Biochemist: A tryptophan in a loop of the target catches my eye first, because a large aromatic ring on a surface gives a binder something broad to press against. The target is the PD-(D/E)XK endonuclease-like domain-containing protein from Sulfuracidifex, and the binder is a 64-residue minibinder.
Target sequence: MLESSLKRRIGDYIRYSDVNYEIMRADHESVLKLPSNDKLGQVFHSFVQSTLTGKRFSLSTWVKPLEGKMVKAVEILKEELRDSQVEVCNTLTEIIHGVRVTGQADLCSDDYVIELKSKEEMKKEDLMQALIYTFLYRKDVILLMFNIYTADYCLVKVFHDDGNSALLMDAIKQMESDRNCGRM
Starting binder sequence: SDDGVEFTREEQLFILRNMLLVEYYRAPKEDRKERLRQMRRWLGRYLDDEGLRLVDEVIREILA

Co-folded model of the target and the binder:
Amino acid sequence: MLESSLKRRIGDYIRYSDVNYEIMRADHESVLKLPSNDKLGQVFHSFVQSTLTGKRFSLSTWVKPLEGKMVKAVEILKEELRDSQVEVCNTLTEIIHGVRVTGQADLCSDDYVIELKSKEEMKKEDLMQALIYTFLYRKDVILLMFNIYTADYCLVKVFHDDGNSALLMDAIKQMESDRNCGRM
Amino acid sequence: SDDGVEFTREEQLFILRNMLLVEYYRAPKEDRKERLRQMRRWLGRYLDDEGLRLVDEVIREILA
Repeated sequence: MLESSLKRRIGDYIRYSDVNYEIMRADHESVLKLPSNDKLGQVFHSFVQSTLTGKRFSLSTWVKPLEGKMVKAVEILKEELRDSQVEVCNTLTEIIHGVRVTGQADLCSDDYVIELKSKEEMKKEDLMQALIYTFLYRKDVILLMFNIYTADYCLVKVFHDDGNSALLMDAIKQMESDRNCGRM
Repeated sequence: SDDGVEFTREEQLFILRNMLLVEYYRAPKEDRKERLRQMRRWLGRYLDDEGLRLVDEVIREILA
């Protein structure tokens, strides 16, 4: 979980094209715009986390028909994780140019951080959140955009590198400078 | 853990509508009614009679 105002605000200082990331795989065939549901998204996160960490998670009757779709999300992630063990990430805090940045990604392995979104289309705020996590965890972030109803998805890798780190720090510096200067 | 996320009636209808619409529009037009019948039978493996009444309500809505 990351503060929603931060990922939106740094997005004002960063373009998509500035970020070093790649789309690893995608499958988009749905023409339906299916509204999000926070509760179903929460269940999806818990299901994937539990399944990948070897813990039991029982689905309620109303969600059970969607289990097959959620298993596909697990399978997609397993192909990238191979033999790596994952756990629920620790909450981490960094101070960057006087701004406290606190967040918790969904799953962590030795090599990657995994972030889940229960929608198929990546928005700028999703990319900014992943960018922040590359810095907090000092790891590449695998971002899975996944529509629970259709199984349409986009699998994105956001790199932990000097360019992305500088990009984030510069954005936070400019944001803090704007807040502290007469522009307030 | 099974912490039992509870869905309101409106949320239940929302989830059902999305599930049924996906299968409906993915089917060729001539097969759409039969696909909804298949979905109703399949959902009967999970839902009780009250839940199936909601499914029937959604099916009528889609076919209207």
What surrounds that tryptophan at the start?

Structural biologist: It is W62 of the target, and the binder's Q12, L16, L47 and L54 all lie against it. Nearby, the binder's E11 forms a salt bridge with the target's K39, and its W42, L43 and Y46 cover the target's P65. Farther along binder helix 1, N18, M19, V22 and R26 meet the target's Y149 and T150. None of this is measured: the complexes are predicted structures, and each binding call is computed from how their interfaces rate.

Biochemist: The first round combines V5Q in the N-terminal loop with F14D, L16Y and V22Y in helix 1. With these mutations, does the binder become less sticky toward the target?

Structural biologist: Yes, much less sticky, by prediction. F14 sat against the target's P35 and N37, and D14 loses both. Y22 keeps the target's T150 but not Y149, while Q5 still reaches K39 and V43, and Y16 still meets W62. A likely factor is the small, charged D14 replacing a broad aromatic, though four mutations changed together. The starting design stays the current lead.

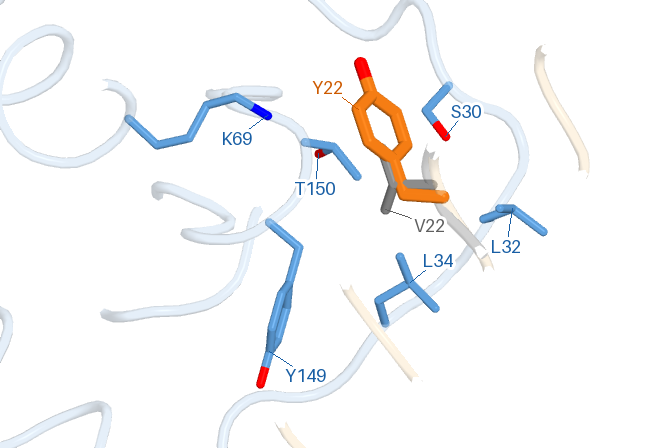
Close-up of V22Y on the binder, with the old side chain in gray, the new one in orange and target residues including Y149 and T150 in blue. In every panel, a dashed line is a polar contact in that particular model; the text counts only contacts that most of the models share.

Biochemist: Next come S1M at the N-terminus and L13M and M19T in helix 1. Would this variant lose its grip on the target?

Structural biologist: Yes, its grip is predicted to loosen. M1 adds contact with the target's F57 and a second backbone-to-backbone hydrogen bond, to S58 beside the one to R56. T19, however, keeps the target's L66 and gives up Y149, where M19 touched both. Position 13 does not face the target before or after. My inference is that the shorter T19 covers less surface. The current lead is unchanged.

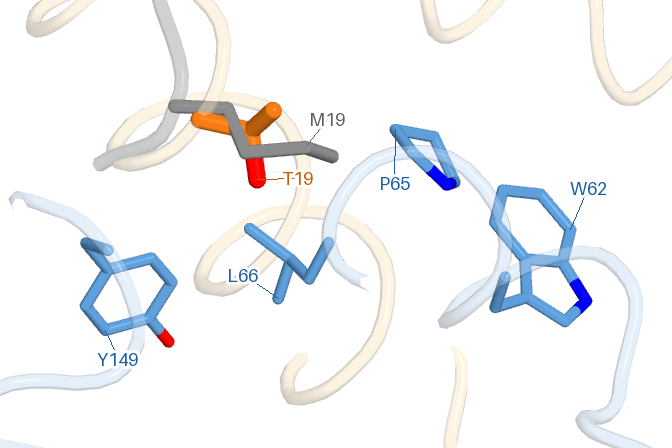
Close-up of M19T on the binder, with the target's W62, P65, L66 and Y149.

Biochemist: This round puts Q12V, M19N, V22L and Y25W into helix 1. What is the expected binding outcome?

Structural biologist: Probably much diminished binding. V12 still rests on the target's W62, and L22 even adds L34 to its contacts with Y149 and T150. But N19 loses Y149, and W25 hardly meets L32, which Y25 had covered. The binder's R26 also drifts near the target's K69, a like charge. Perhaps the larger W25 fits poorly beside L32, but the round cannot isolate it. The lead stays.

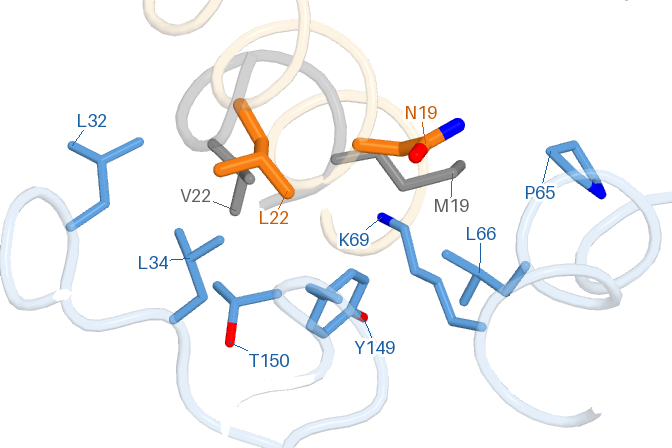
Close-up of V22L and M19N on the binder, with target residues including L34, L66, Y149 and T150.

Biochemist: Now S1M returns, alongside V5I and F7Y in the same loop and Q12R in helix 1. Does the binder become less sticky toward the target?

Structural biologist: No, it is predicted to become stickier. M1 again reaches the target's F57 and pairs backbone to backbone with R56 and S58. Y7 keeps F7's contacts with K39 and V63 and adds W62. R12 still lies along W62, while I5 keeps K39 but drops V43. The binder's D3, itself unchanged, gains hydrogen bonds to S58 and S60. The better-anchored loop may be what helps, but no single mutation can claim the gain. All four carry forward, so the current lead now has M1, I5, Y7 and R12.

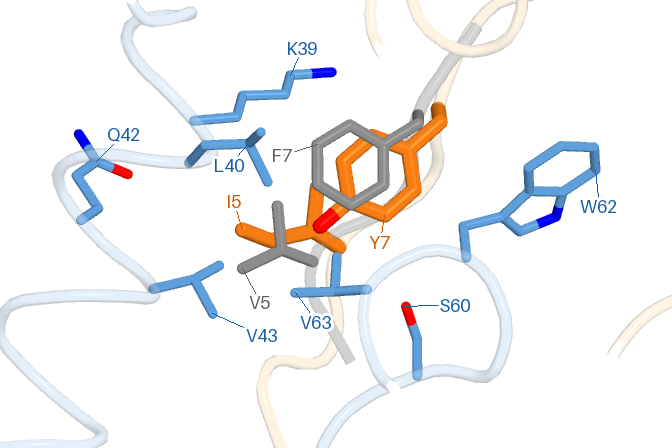
Close-up of F7Y and V5I on the binder, with target residues including K39, V43, W62 and V63.

Biochemist: On that lead, the next mutations are N18D, E23Y and Y25L, all in helix 1. Would the variant lose its grip?

Structural biologist: Yes, its grip is predicted to loosen considerably. The contacts do not explain this well. D18 keeps the target's L34 and Y149 and gains a hydrogen bond to Y149. Y23 picks up K69, T150 and the backbone of Y149, where E23 did little. L25 still covers L32. Against that, the binder's M1 loses F57 and its V22 loses Y149. The lead stands.

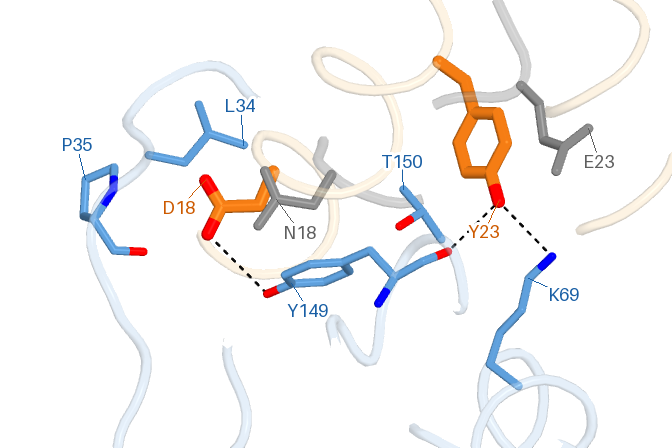
Close-up of N18D and E23Y on the binder, with target residues including L34, K69, Y149 and T150.

Biochemist: Y25L comes up again, this time with E11S and E23N. What is the expected binding outcome?

Structural biologist: Probably much diminished binding. E11 lay against the target's K39 and formed a salt bridge with it; S11 does neither. N23 makes no lasting contact, and L25 still covers L32. The binder's D3 also loses its hydrogen bonds to S60. The inference is simple: K39 is positively charged, and S11 offers no negative charge to answer it. The lead is unchanged.

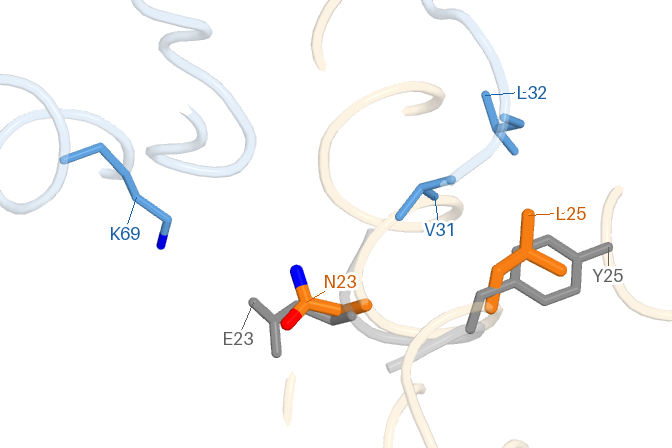
Close-up of Y25L and E23N on the binder, with the target's V31, L32 and K69.

Biochemist: The next set is E11K, N18S and R26Q in helix 1, plus L54Y in helix 3. Does the binder become less sticky toward the target?

Structural biologist: Yes, much less sticky, by prediction. K11 retreats from the target's K39, as expected when two positive charges meet. R26 had bridged to D152 and bonded to the backbone of T150; Q26 loses both and settles for a hydrogen bond to S30. S18 keeps Y149 but not L34, and Y54 still meets W62. The damage cannot be divided among the four. The lead stays.

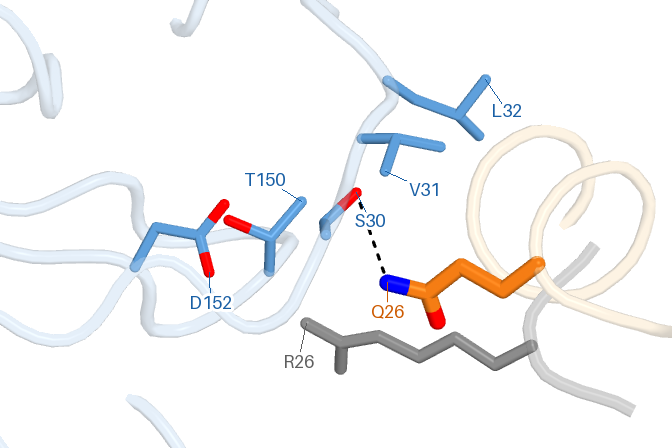
Close-up of R26Q on the binder, with target residues including S30, T150 and D152.

Biochemist: Here D2S and E6P fall in the loop, M19Y and R26I in helix 1. Would the variant lose its grip?

Structural biologist: Yes, its grip is predicted to loosen considerably. I26 touches nothing lasting, so the salt bridge to the target's D152 and the contacts with T150 vanish. That fits a nonpolar side chain being unable to replace a charged one. S2 still meets S58, and P6 keeps its own backbone's hydrogen bond to K39. Y19 holds P65, L66 and Y149 and even adds a bond to the backbone of W62. The lead remains.

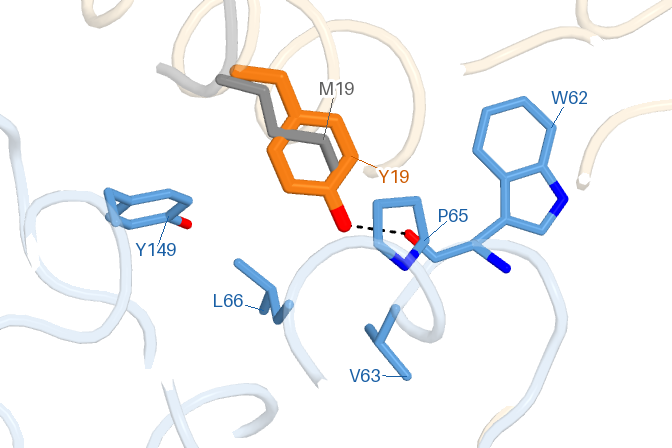
Close-up of M19Y on the binder, with target residues including W62, P65, L66 and Y149.

Biochemist: The next mutations are G4N and I5V in the loop and F14Q in helix 1. What is the expected binding outcome?

Structural biologist: Probably improved binding. V5 regains the target's V43 while keeping K39. Q14 touches only P35, where F14 also reached S36 and N37, and N4 faces away from the target. Elsewhere, the binder's D2 bonds to S58, D3 reaches L59, and N18 bonds to the backbone of P35, although R26 loses its salt bridge to D152. The contacts are a mixture, so the source of the gain is unclear. All three mutations carry forward: the current lead now has M1, N4, V5, Y7, R12 and Q14.

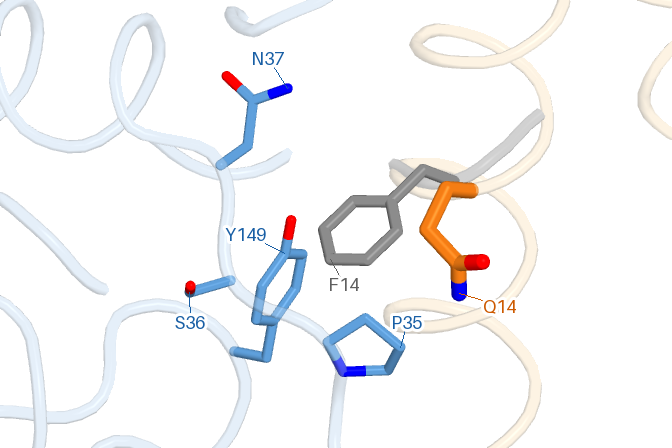
Close-up of F14Q on the binder, with the target's P35, S36, N37 and Y149.

Biochemist: Against this lead, the round is Y7L in the loop with R12I and M19Y in helix 1. Does the binder become less sticky toward the target?

Structural biologist: Yes, less sticky, by prediction. L7 turns to the target's W62 and gives up K39 and V63, which Y7 had covered. I12 still rests on W62. Y19 keeps all of M19's contacts and adds a hydrogen bond to the backbone of W62. One possible reason is the loss of the aromatic ring at position 7. The lead stays as it was.

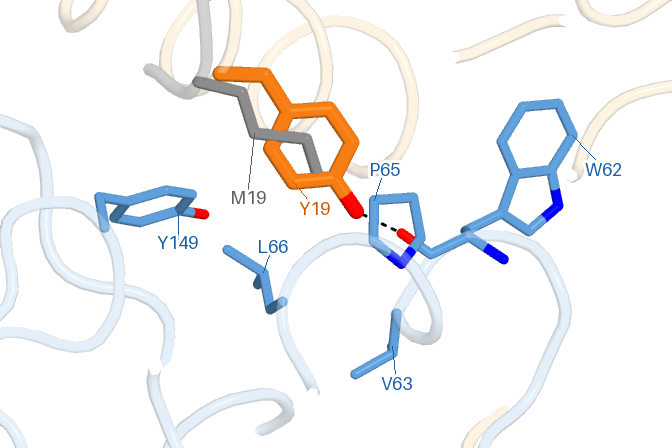
Close-up of M19Y on the binder, with target residues including W62, P65, L66 and Y149.

Biochemist: Y7F and E11D come next, with W42Y in helix 2. Would the variant lose its grip?

Structural biologist: No, its grip is predicted to stay about the same. F7 still covers the target's K39 and V63 and adds L40 and V43. D11 preserves the salt bridge to K39 and gains a hydrogen bond to N37. Y42 stays on P65 and bonds to its backbone. These are like-for-like swaps, aromatic for aromatic and acid for acid, which probably explains the small effect. With no gain, the lead is kept.

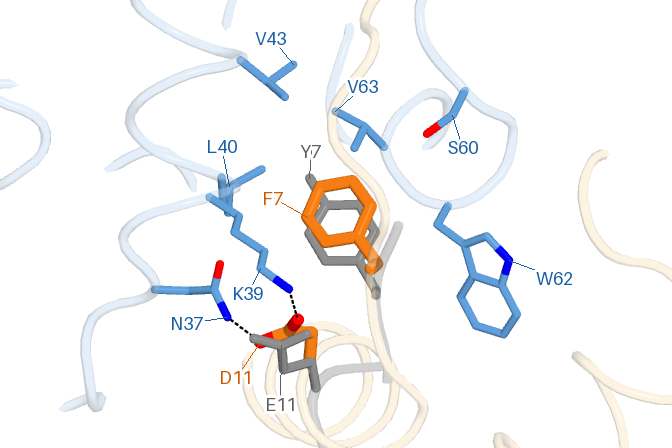
Close-up of Y7F and E11D on the binder, with target residues including N37, K39, V43 and V63.

Biochemist: Now E11Y and R12M in helix 1 join L47D in the loop after helix 2. What is the expected binding outcome?

Structural biologist: Probably much diminished binding. D47 all but leaves the target's W62, where L47 had rested, and a charged group is a poor partner for that largely nonpolar ring. Y11 still touches K39, and gains L40 along with a hydrogen bond to its backbone, but the salt bridge is gone. M12 remains on W62. The round does not separate the three effects. The lead is unchanged.

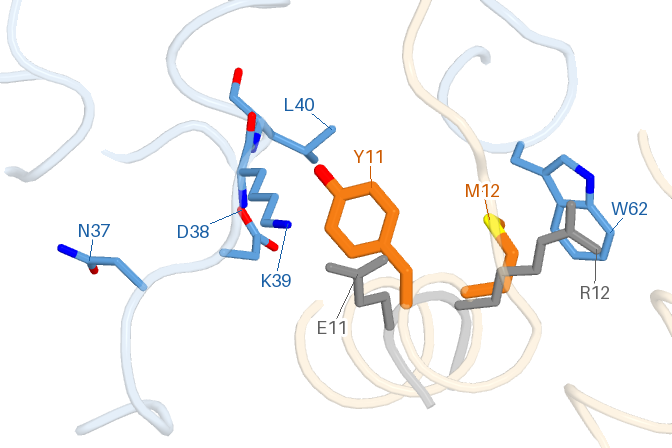
Close-up of E11Y and R12M on the binder, with target residues including K39, L40 and W62.

Biochemist: This variant has E11M, Q14H and L21K in helix 1 and L54A in helix 3. Does the binder become less sticky toward the target?

Structural biologist: Yes, less sticky, by prediction. M11 touches the target's K39 and L40 but cannot form the salt bridge. A54 is too short to keep L54's contact with W62. H14 stays on P35, and position 21 remains marginal near L32. Lost charge pairing and lost bulk are both plausible causes, and nothing here separates them. The lead stays.

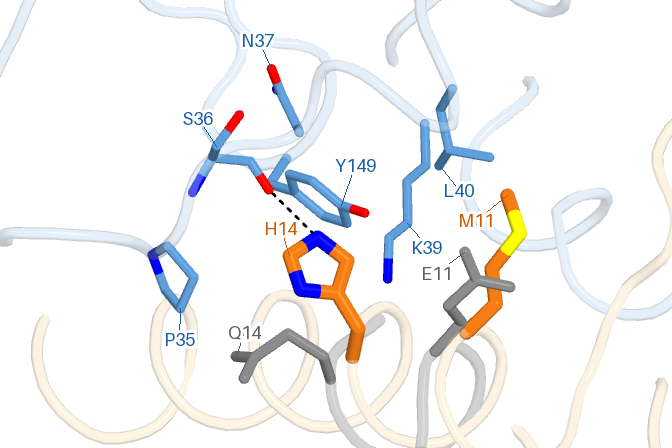
Close-up of E11M and Q14H on the binder, with target residues including P35, K39 and L40.

Biochemist: The next four are D3A in the loop, N18E and M19Y in helix 1, and L47F. Would the variant lose its grip?

Structural biologist: Yes, its grip is predicted to loosen considerably. D3 touched the target's V43, F57, L59 and S60, with hydrogen bonds to S58 and S60; A3 keeps only a trace of contact at S58. E18 loses N18's hydrogen bonds to Y149 and the backbone of P35. Y19 and F47 keep the old contacts and add some. The likeliest reason is that A3 has no polar group with which to hold S60. The lead remains.

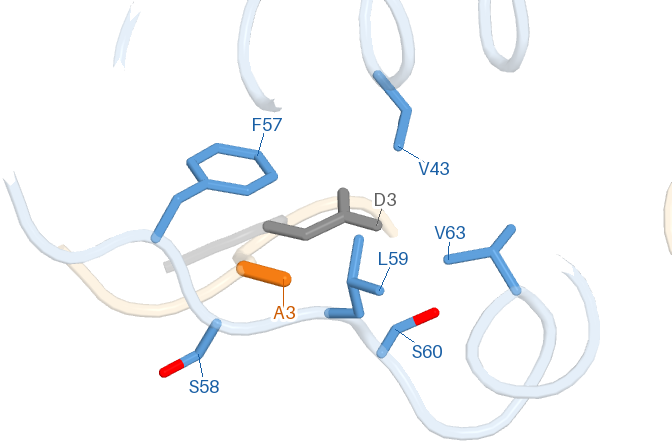
Close-up of D3A on the binder, with target residues including F57, S58, L59 and S60.

Biochemist: L47F appears again, now with V5A, E6V and M19F. What is the expected binding outcome?

Structural biologist: Probably diminished binding. A5 no longer reaches the target's K39 or V43, which suits its smaller size. F19 keeps P65 but loses L66 and Y149. V6 retains its backbone's hydrogen bond to K39, and F47 spreads over T61, W62 and P65. The binder's M1 also loses F57, R56 and S58, so the whole N-terminal loop appears less secure. The lead is unchanged.

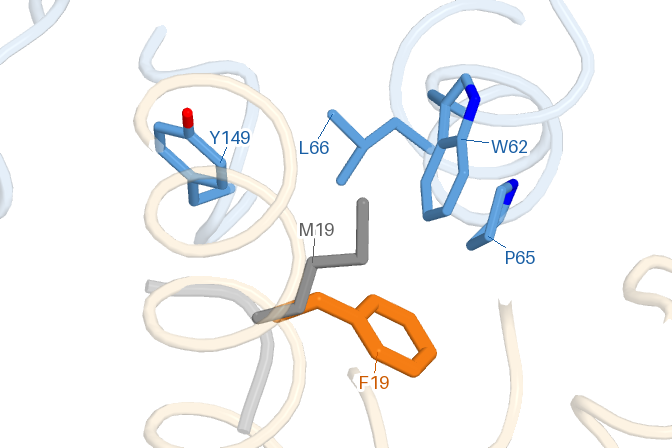
Close-up of M19F on the binder, with the target's W62, P65, L66 and Y149.

Biochemist: The mutations here are M1D at the N-terminus and Q14Y, M19I and V22R in helix 1. Does the binder become less sticky toward the target?

Structural biologist: Yes, much less sticky, by prediction. R22 bonds to the backbone of the target's T150 but loses Y149 and sits near K69, where like charges should repel. D1 holds S58 but gives up F57 and R56. I19 keeps L66 and Y149 without P65, while Y14 actually gains contacts around P35. The four effects cannot be separated. The lead stays.

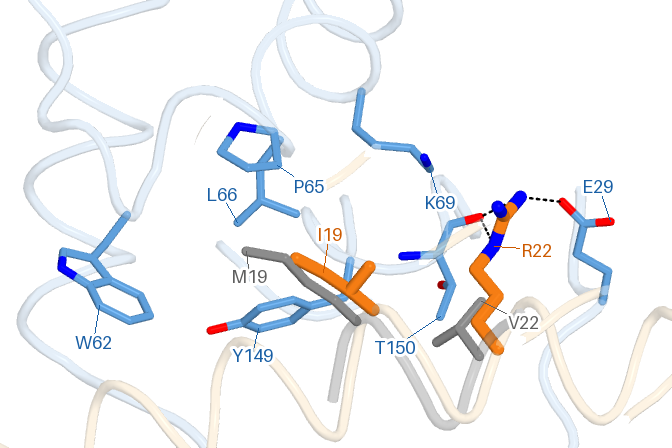
Close-up of V22R and M19I on the binder, with target residues including K69, Y149 and T150.

Biochemist: Q14Y returns with I15M and R26L, all in helix 1. Would the variant lose its grip?

Structural biologist: Yes, its grip is predicted to loosen considerably. L26 makes no lasting contact, whereas R26 lay against the target's T150 and bonded to its backbone; a nonpolar side chain cannot form that bond. M15 gains W62, and Y14 bonds to the backbone of P35. The binder's N18 loses its hydrogen bonds to P35 and Y149. The lead is kept.

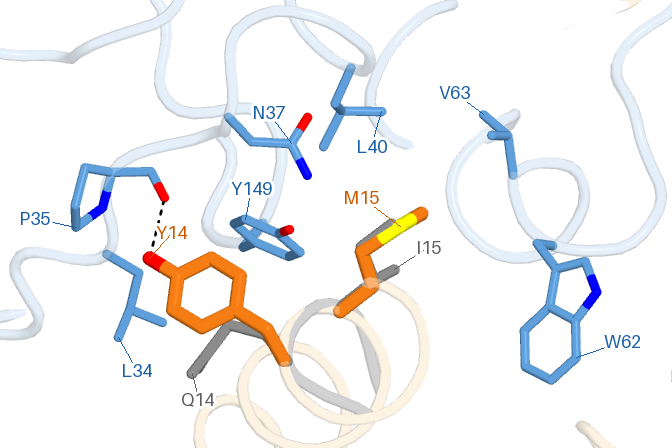
Close-up of I15M and Q14Y on the binder, with target residues including P35, W62 and Y149.

Biochemist: This round has E11I, Q14D and L21F in helix 1, plus L47G. What is the expected binding outcome?

Structural biologist: Probably much diminished binding. I11 still touches the target's K39 but without a salt bridge. G47, having no side chain, abandons W62. D14 trades P35 for a hydrogen bond to N37, and F21 makes firmer contact with L32. Losing the charge pair at K39 is a plausible contributor, though not an isolated one. The lead does not change.

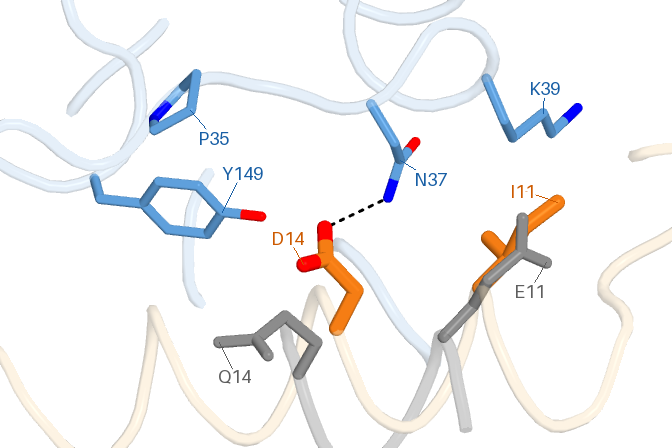
Close-up of E11I and Q14D on the binder, with the target's P35, N37, K39 and Y149.

Biochemist: Which design ends up as the overall best?

Structural biologist: The one that brought in N4, V5 and Q14 on top of M1, Y7 and R12. It is predicted to bind better than the starting design, and its modelled interface is confident, but whether it really binds is unknown.
Final binder sequence: MDDNVEYTREERLQILRNMLLVEYYRAPKEDRKERLRQMRRWLGRYLDDEGLRLVDEVIREILA

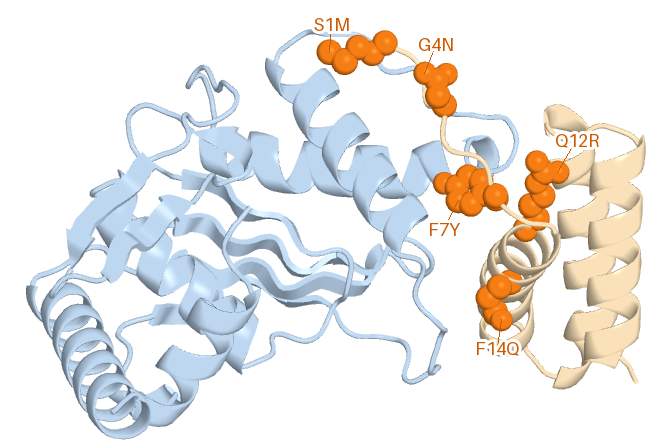
The whole final complex, with the target in pale blue, the binder in pale orange and the side chains that differ from the start as orange spheres.

Biochemist: What does this target want from a binder?

Structural biologist: The clearest preference is for an acid at binder position 11, facing the target's K39. Aspartate held its place in a round that came out even, while S, K, Y, M and I all appeared in losing rounds. Position 7, also near K39, favors an aromatic: F and Y look interchangeable there, and L came with a loss. Position 5 suits V or I; Q and A fared worse in company.

For the target's loop from R56 to S60, the predictions favor keeping D3, whose removal cost many contacts. M1 adds contact there but appeared in both a losing and a winning round, so it is no guarantee.

Around the target's W62, leucines at 16, 47 and 54 are the safe choice. D or G at 47 and A at 54 gave up the contact, though even F at 47 and Y at 54, which kept it, sat in losing rounds. R12 is favored over V, I or M, for reasons the contacts don't show.

By the target's Y149 and T150, the predictions favor N18, M19, V22 and R26. Every replacement tried at these positions came with a loss, so bulk or charge at 22 and nonpolar residues at 26 are best avoided. At 14, Q is the favored choice near P35, while D and Y came with large losses.

Nearly all of this comes from mutations made together, so these are leanings, not rules. Extra contacts alone did not predict success either: several variants gained hydrogen bonds and still ranked lower.